# A minibinder against arsenate reductase ArsC

The surface covered by this binder, on the arsenate reductase ArsC from Pseudomonadota, consisted of one helix, the loops on either side of it, and part of a second helix. It combined nonpolar side chains with several glutamates and an arginine. All structures and changes in binding described here came from computation, not from experiment.

Target sequence: MKNILFLCTGNSARSIMAEGYMNHAGRGRWRAWSAGSTPTGKVNPFAIETLVVHGIEPPEDARSKTWDEFAAPDAPVMNAVVTVCDNAASEVCPIWPTRDGEVLKKLHWSFPDPAAATGSNEEIRAAFAAVFDDIRTQIDAYLKQS

Starting binder, 68 residues: MMKVFRQAKKYLGMSRKEFEERKKIVYKKLPNLSGLDFLAVLLFYKLDRATPSQIDRIIRKYFEAKAR

Predicted structure:
Amino acid sequence: MKNILFLCTGNSARSIMAEGYMNHAGRGRWRAWSAGSTPTGKVNPFAIETLVVHGIEPPEDARSKTWDEFAAPDAPVMNAVVTVCDNAASEVCPIWPTRDGEVLKKLHWSFPDPAAATGSNEEIRAAFAAVFDDIRTQIDAYLKQS
Amino acid sequence: MMKVFRQAKKYLGMSRKEFEERKKIVYKKLPNLSGLDFLAVLLFYKLDRATPSQIDRIIRKYFEAKAR
């Protein structure tokens, strides 16, 4: 079982959907978490709706939370840490816990911010679905290689 | 059903009273609906700001979206 952490600034939409999808698609091989550098404190309900529409159970403990929780000494040791937005990639992150003889893989997969969408609920849903498709495509490719 | 209520409260701010009212209406129509499908119906219902009389439209909308 390998551990992966998805990071975005707010930890409300993209990182939540990535966490949910990886737990679904990587079940038995990967366990996923998410966190943010400046968490909003609230999970976007369209992110949850998008997961559930695609038949994916939302993470049981889904919450918008600071990445400091994953730098703690008793935090899960990550095999991969992935930034999913450009803002998070440019920020100074904590030193993540490691195990002797294991290499932490740092990755960056940039996705548009679906929470920036405006207009009708259908337009917002479409933006979330499109970003989810991008996330799914990237995670599926990653699971084939790892 | 306790898990679905926690999620509805957490993600939608839904009161227990509203949750039980919607559960009664939805499960009368779909007695075997899974908890995940019920959560999806509640998400569509609350995000679209539907009225109780619109619940049939919301159920149909969800299953059409799921079928894609």

Helix 3 of the binder lay along the target helix bearing P45 to V53. Binder helix 1 met the flanking loops, and helix 4 reached target V53 and E122. Each step was made on the baseline, meaning the best design up to that point, and compared with it.

## Binder helices 3 and 4 against the target helices

Step 1, K61Y, was predicted to weaken binding and was dropped. On binder helix 4, K61 had formed a salt bridge with target E122 while sitting near the like charge of R125. Tyrosine made no lasting contact, which suggested that the salt bridge was worth more than any relief from repulsion.

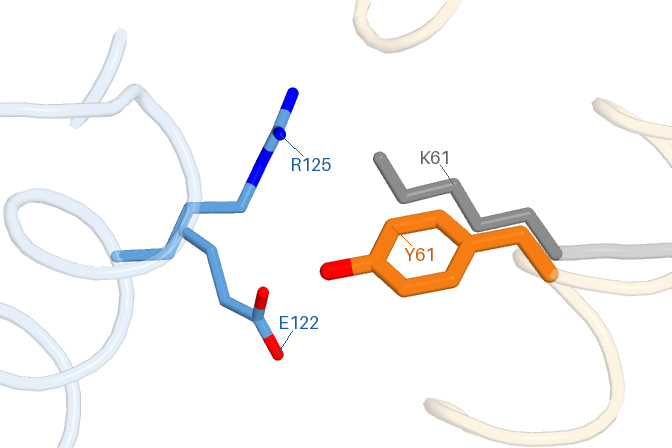
K61Y beside target E122 and R125, with the old side chain in gray, the new one in orange and target residues in blue. Dashes in these pictures mark polar contacts in a single prediction; the text counts only contacts that most of the models share.

In step 2, L43P was strongly disfavored by the calculation. The leucine, in the middle of binder helix 3, had rested against target I48, E49 and V52, whereas the proline variant could not be placed reliably on the target. Proline lacks the backbone NH needed for helical hydrogen bonding, so it probably distorted the helix as well as removing those contacts.

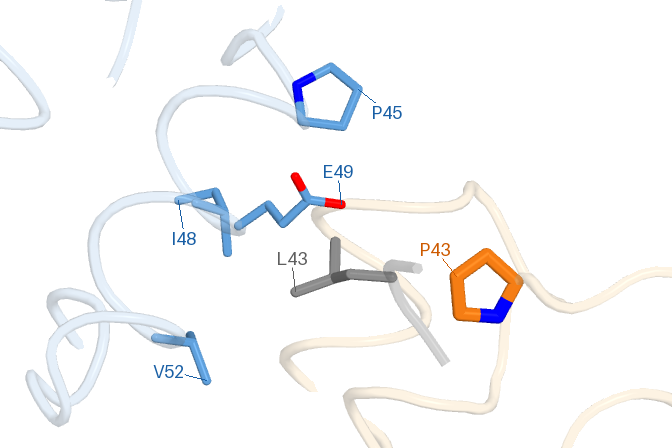
L43P laid onto the earlier design's pose, with target P45, I48, E49 and V52.

F44N, in step 3, was predicted to impair binding severely, and the starting design remained the baseline. The ring of binder F44 had covered target E49, V53 and R125. Asparagine left only a backbone hydrogen bond to E49, and was probably too small and polar to shield the valine and the aliphatic stems of the charged residues.

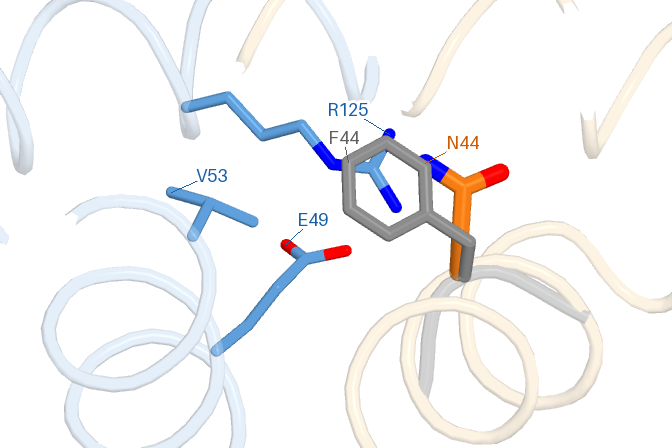
F44N with target E49, V53 and R125.

Step 4, V41I+L43F, was predicted to strengthen binding and became the baseline. Binder position 41 had no persistent target contact before or after. At position 43, phenylalanine kept target I48 and E49 and exchanged V52 for P45, while binder Q7 gained a contact with target P58. Aromatic rings often pack well against proline, but this step alone could not separate the two mutations.

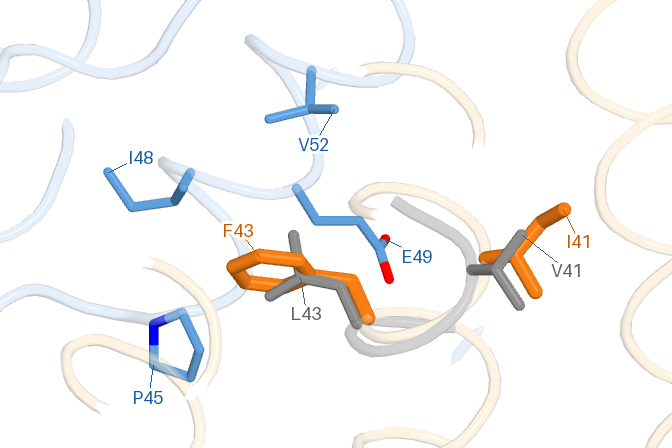
V41I+L43F with target P45, I48, E49 and V52.

The calculation favored Y62F in step 5, and it was carried forward. The tyrosine on binder helix 4 had only grazed target V53, and phenylalanine made no consistent contact in this model. The contacts therefore did not explain the benefit of removing the hydroxyl.

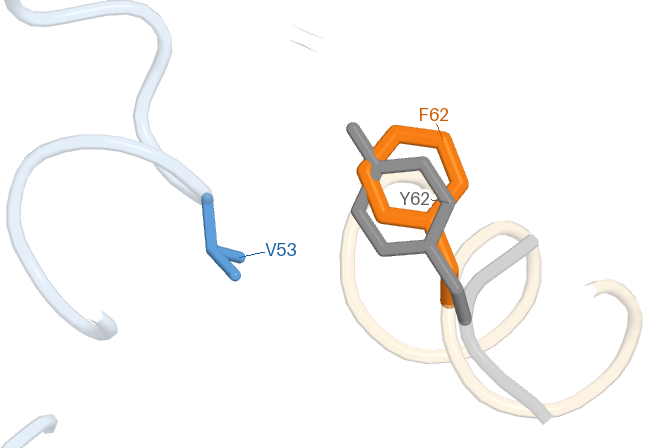
Y62F near target V53.

Step 6 was the reversion F43L, which was computed to be unfavorable. Leucine regained target V52 and gave up P45, and binder A40 lost a contact with target V53. Because I41 stayed in place, this comparison isolated the value of binder F43, plausibly its reach to P45. The baseline kept the phenylalanine.

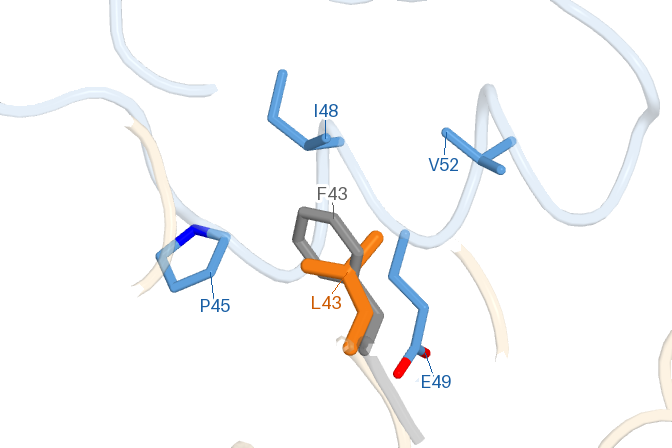
F43L with target P45, I48, E49 and V52.

With D48L+A65V in step 7, the binder was predicted to bind much more weakly. Binder D48 had made a hydrogen bond to target N121 and a salt bridge with R125, despite lying near the like charge of E122. Leucine merely brushed N121. Binder position 65 had only marginal contact with target V53 either way, so the lost polar interactions were the likelier cause. Neither mutation was kept.

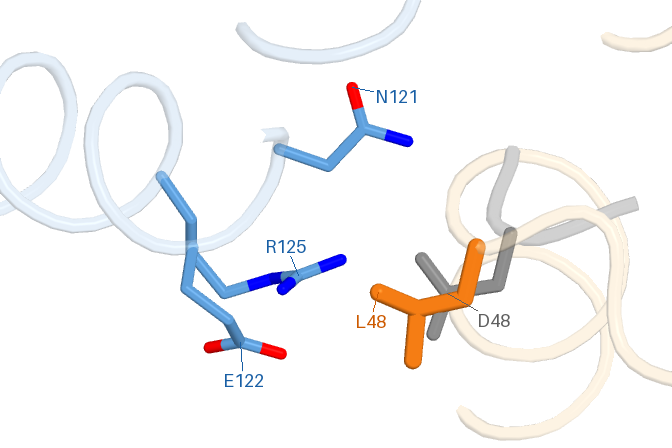
D48L with target N121, E122 and R125.

## The target loops and the helix between them

Step 8, Y11F+R22I, was predicted to improve binding, and both mutations entered the baseline. On binder helix 1, F11 retained the tyrosine's packing against target V43, I48 and A62, but lost its contact with P58 and its hydrogen bond to the P59 backbone. Position 22, on binder helix 2, stayed out of the interface. Target V53 gained binder F62 as a partner and lost A40. A less polar ring may have suited this nonpolar patch, but neither mutation was tested alone.

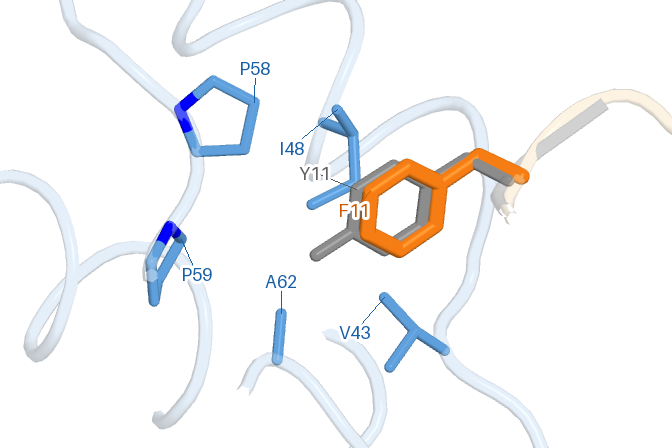
Y11F with target V43, I48, P58, P59 and A62.

The calculation disfavored F44N+A65L in step 9, leaving the baseline as it was. Asparagine again replaced the ring's packing on target E49, V53 and R125 with a backbone hydrogen bond to E49. Binder L65 hardly reached target V53, which regained binder A40 and lost F62. The larger side chain on helix 4 apparently could not stand in for the missing ring.

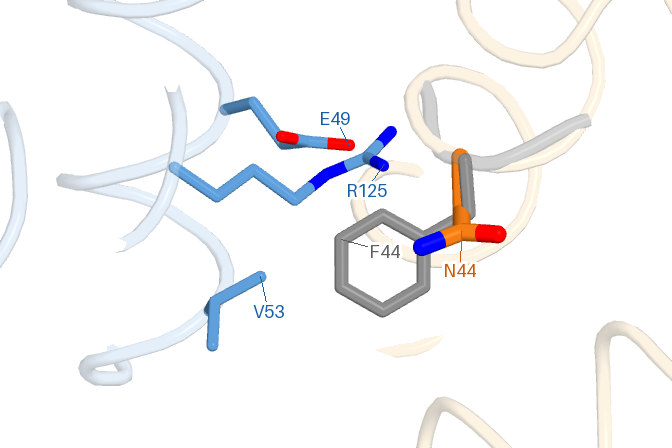
F44N against target E49, V53 and R125.

L36F, in step 10, was computed to be highly unfavorable. Near the start of binder helix 3, L36 had fitted against target V52, G55, I56 and E57, where the target helix turns into a loop. Phenylalanine touched only E57, and binder L39 and F62 lost their contacts with target P58 and V53, respectively. The rigid ring was probably too bulky for this corner.

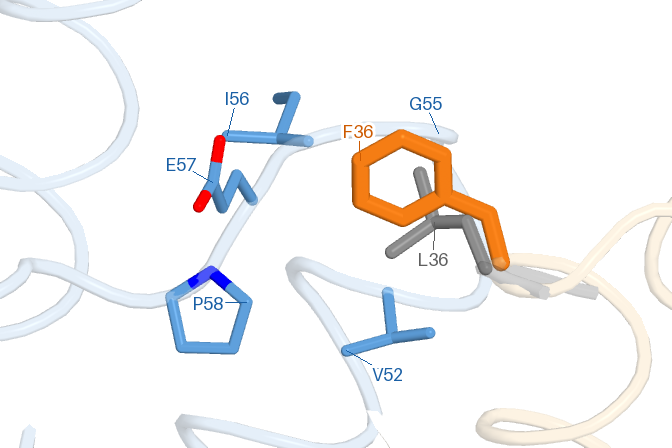
L36F with target V52, G55, I56, E57 and P58.

Step 11, L36V+F44D, was predicted to weaken binding greatly and was also discarded. The shorter valine kept target V52, G55 and E57 but no longer reached I56. Binder D44 formed a salt bridge with target R125 in place of the ring's packing, and target V53 again switched from binder F62 to A40. Either mutation could have driven the loss, and the new charge pair was not enough to offset it.

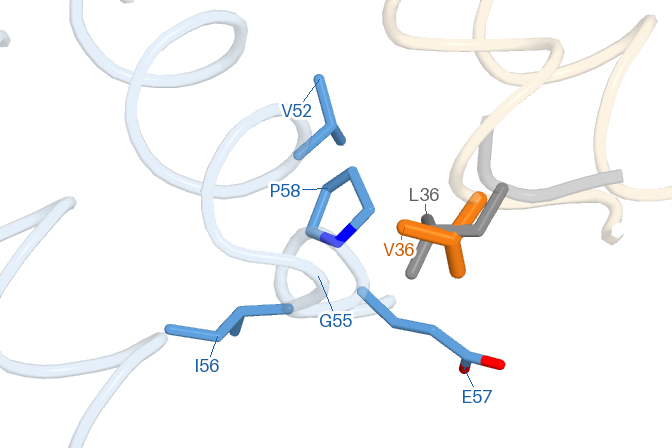
L36V with target V52, G55, I56, E57 and P58.

## The charged edges of the site

In step 12, D48N was predicted to impair binding, so the aspartate stayed. Asparagine hydrogen-bonded to target N121 and R125, losing both the salt bridge and the repulsion from E122. Binder K61 was no longer close to target R125, and binder A40 replaced F62 against target V53. Since the two side chains are similar in shape, the result pointed to a benefit from the negative charge itself.

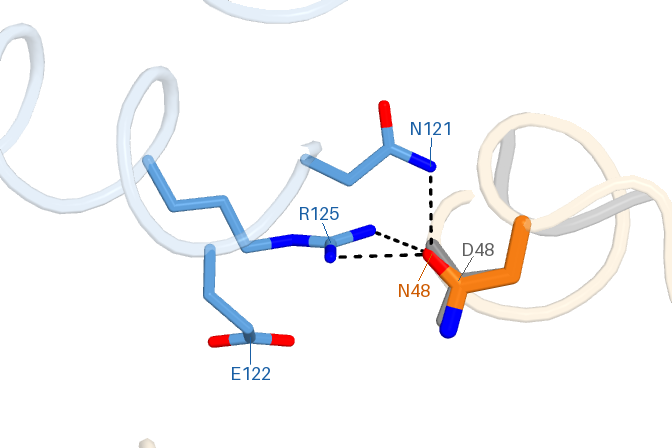
D48N with target N121, E122 and R125.

Q7R+K17E, in step 13, was computed to be roughly neutral and was not adopted. On binder helix 1, arginine preserved the glutamine's contact with target P58, and added a hydrogen bond to its backbone and a salt bridge with E57. Binder L39 lost its contact with target P58, while position 17 on binder helix 2 remained outside the interface. Exposed polar contacts compete with water and may have added little, although the two mutations could also have cancelled out.

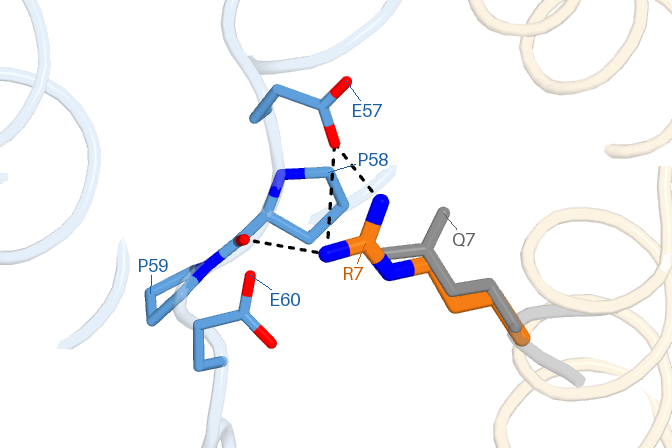
Q7R with target E57, P58, P59 and E60.

## The central face of binder helix 3

Step 14, F43K+L47K, was heavily disfavored by the calculation. Binder F43 had covered target P45, I48 and E49, while L47 had lain against target P45, F46 and E49 and made a backbone hydrogen bond to N121. With the two lysines, no dependable binding arrangement emerged. Burying charges on this largely nonpolar patch probably cost more than attraction to target E49 could repay.

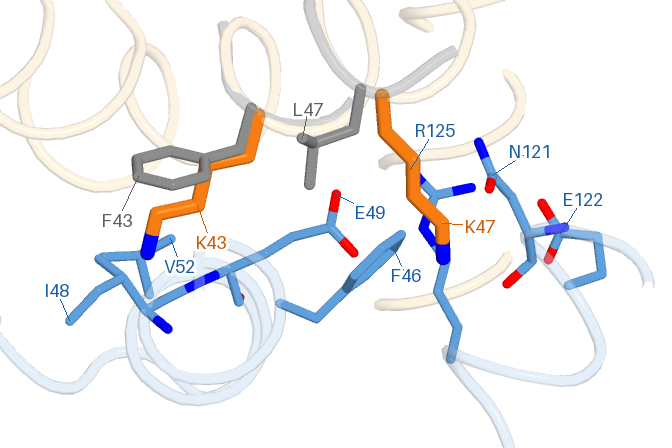
F43K+L47K laid onto the earlier design's pose, with target F46, I48, E49, V52, N121, E122 and R125.

The F43Y+D48L variant of step 15 was predicted to bind far more weakly, and the baseline again stood. Tyrosine met the same target residues as phenylalanine, namely P45, I48 and E49. Binder L48 leaned on target N121 without the aspartate's hydrogen bond or salt bridge. Binder L36, K61 and F62 also drew away from target E57, R125 and V53, respectively. The parallel with step 7 implicated D48L, though a cost from the tyrosine hydroxyl could not be excluded.

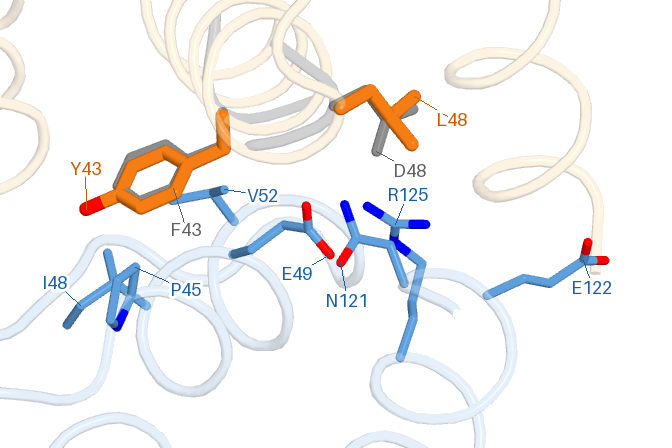
F43Y+D48L with target P45, I48, E49, V52, N121, E122 and R125.

In step 16, A40L+F44Y was predicted to leave binding about the same and was not carried forward. Binder L40 added target V53 to the alanine's contact with V52. Binder Y44 kept target E49 and R125, but both it and binder F62 lost V53. Coverage of the valine seemed to have been redistributed without net gain.

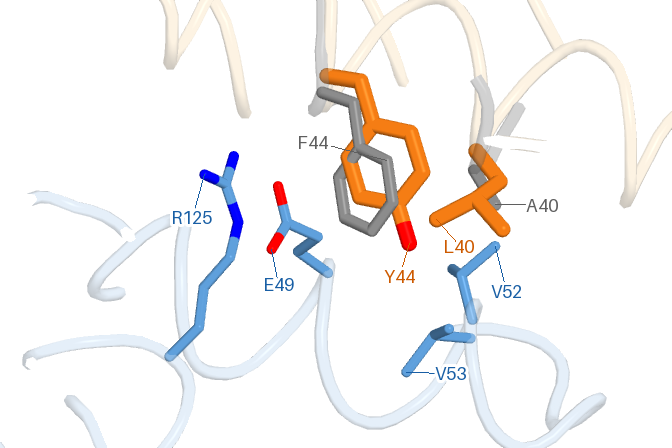
A40L+F44Y with target E49, V52, V53 and R125.

## The interface as a whole

The best design was the baseline set in step 8, carrying Y11F+R22I+V41I+L43F+Y62F. It was predicted to bind much more tightly than the starting design, with a confidently modelled interface.

Best design: MMKVFRQAKKFLGMSRKEFEEIKKIVYKKLPNLSGLDFLAILFFYKLDRATPSQIDRIIRKFFEAKAR

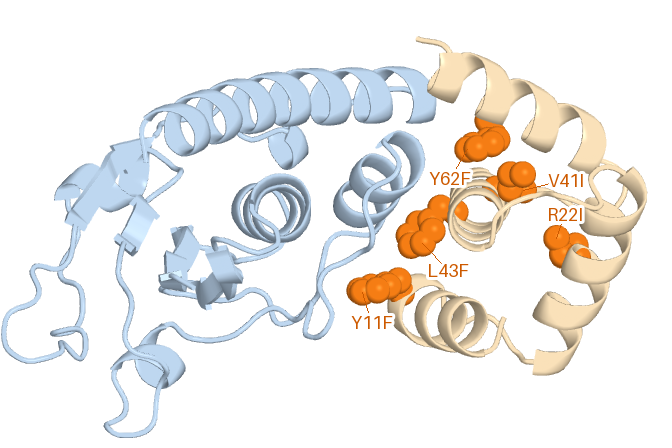
The whole complex, with the target in pale blue, the binder in pale orange and the side chains that differ from the start as orange spheres.

The predictions favored a nonpolar face on binder helix 3, laid over the target from P45 to E57. Position 36 did best with leucine at the helix-to-loop turn, and position 43 with phenylalanine reaching target P45. Position 44 called for an aromatic ring across target E49 and R125, with tyrosine tolerated alongside A40L. Binder L47 completed this face, although it was never varied alone.

At the edge, the calculation preferred complementary charges: binder D48 against target N121 and R125, and binder K61 against target E122. It also favored phenylalanine over tyrosine at binder position 62 and, together with R22I, at position 11.

The predictions argued against proline within helix 3, phenylalanine at 36, small polar residues at 44, paired lysines at 43 and 47, and loss of the charge at 48 or 61. Variants with new salt bridges from binder position 7 or 44 brought no predicted gain, so close nonpolar fit and the existing charge pairs appeared to matter most.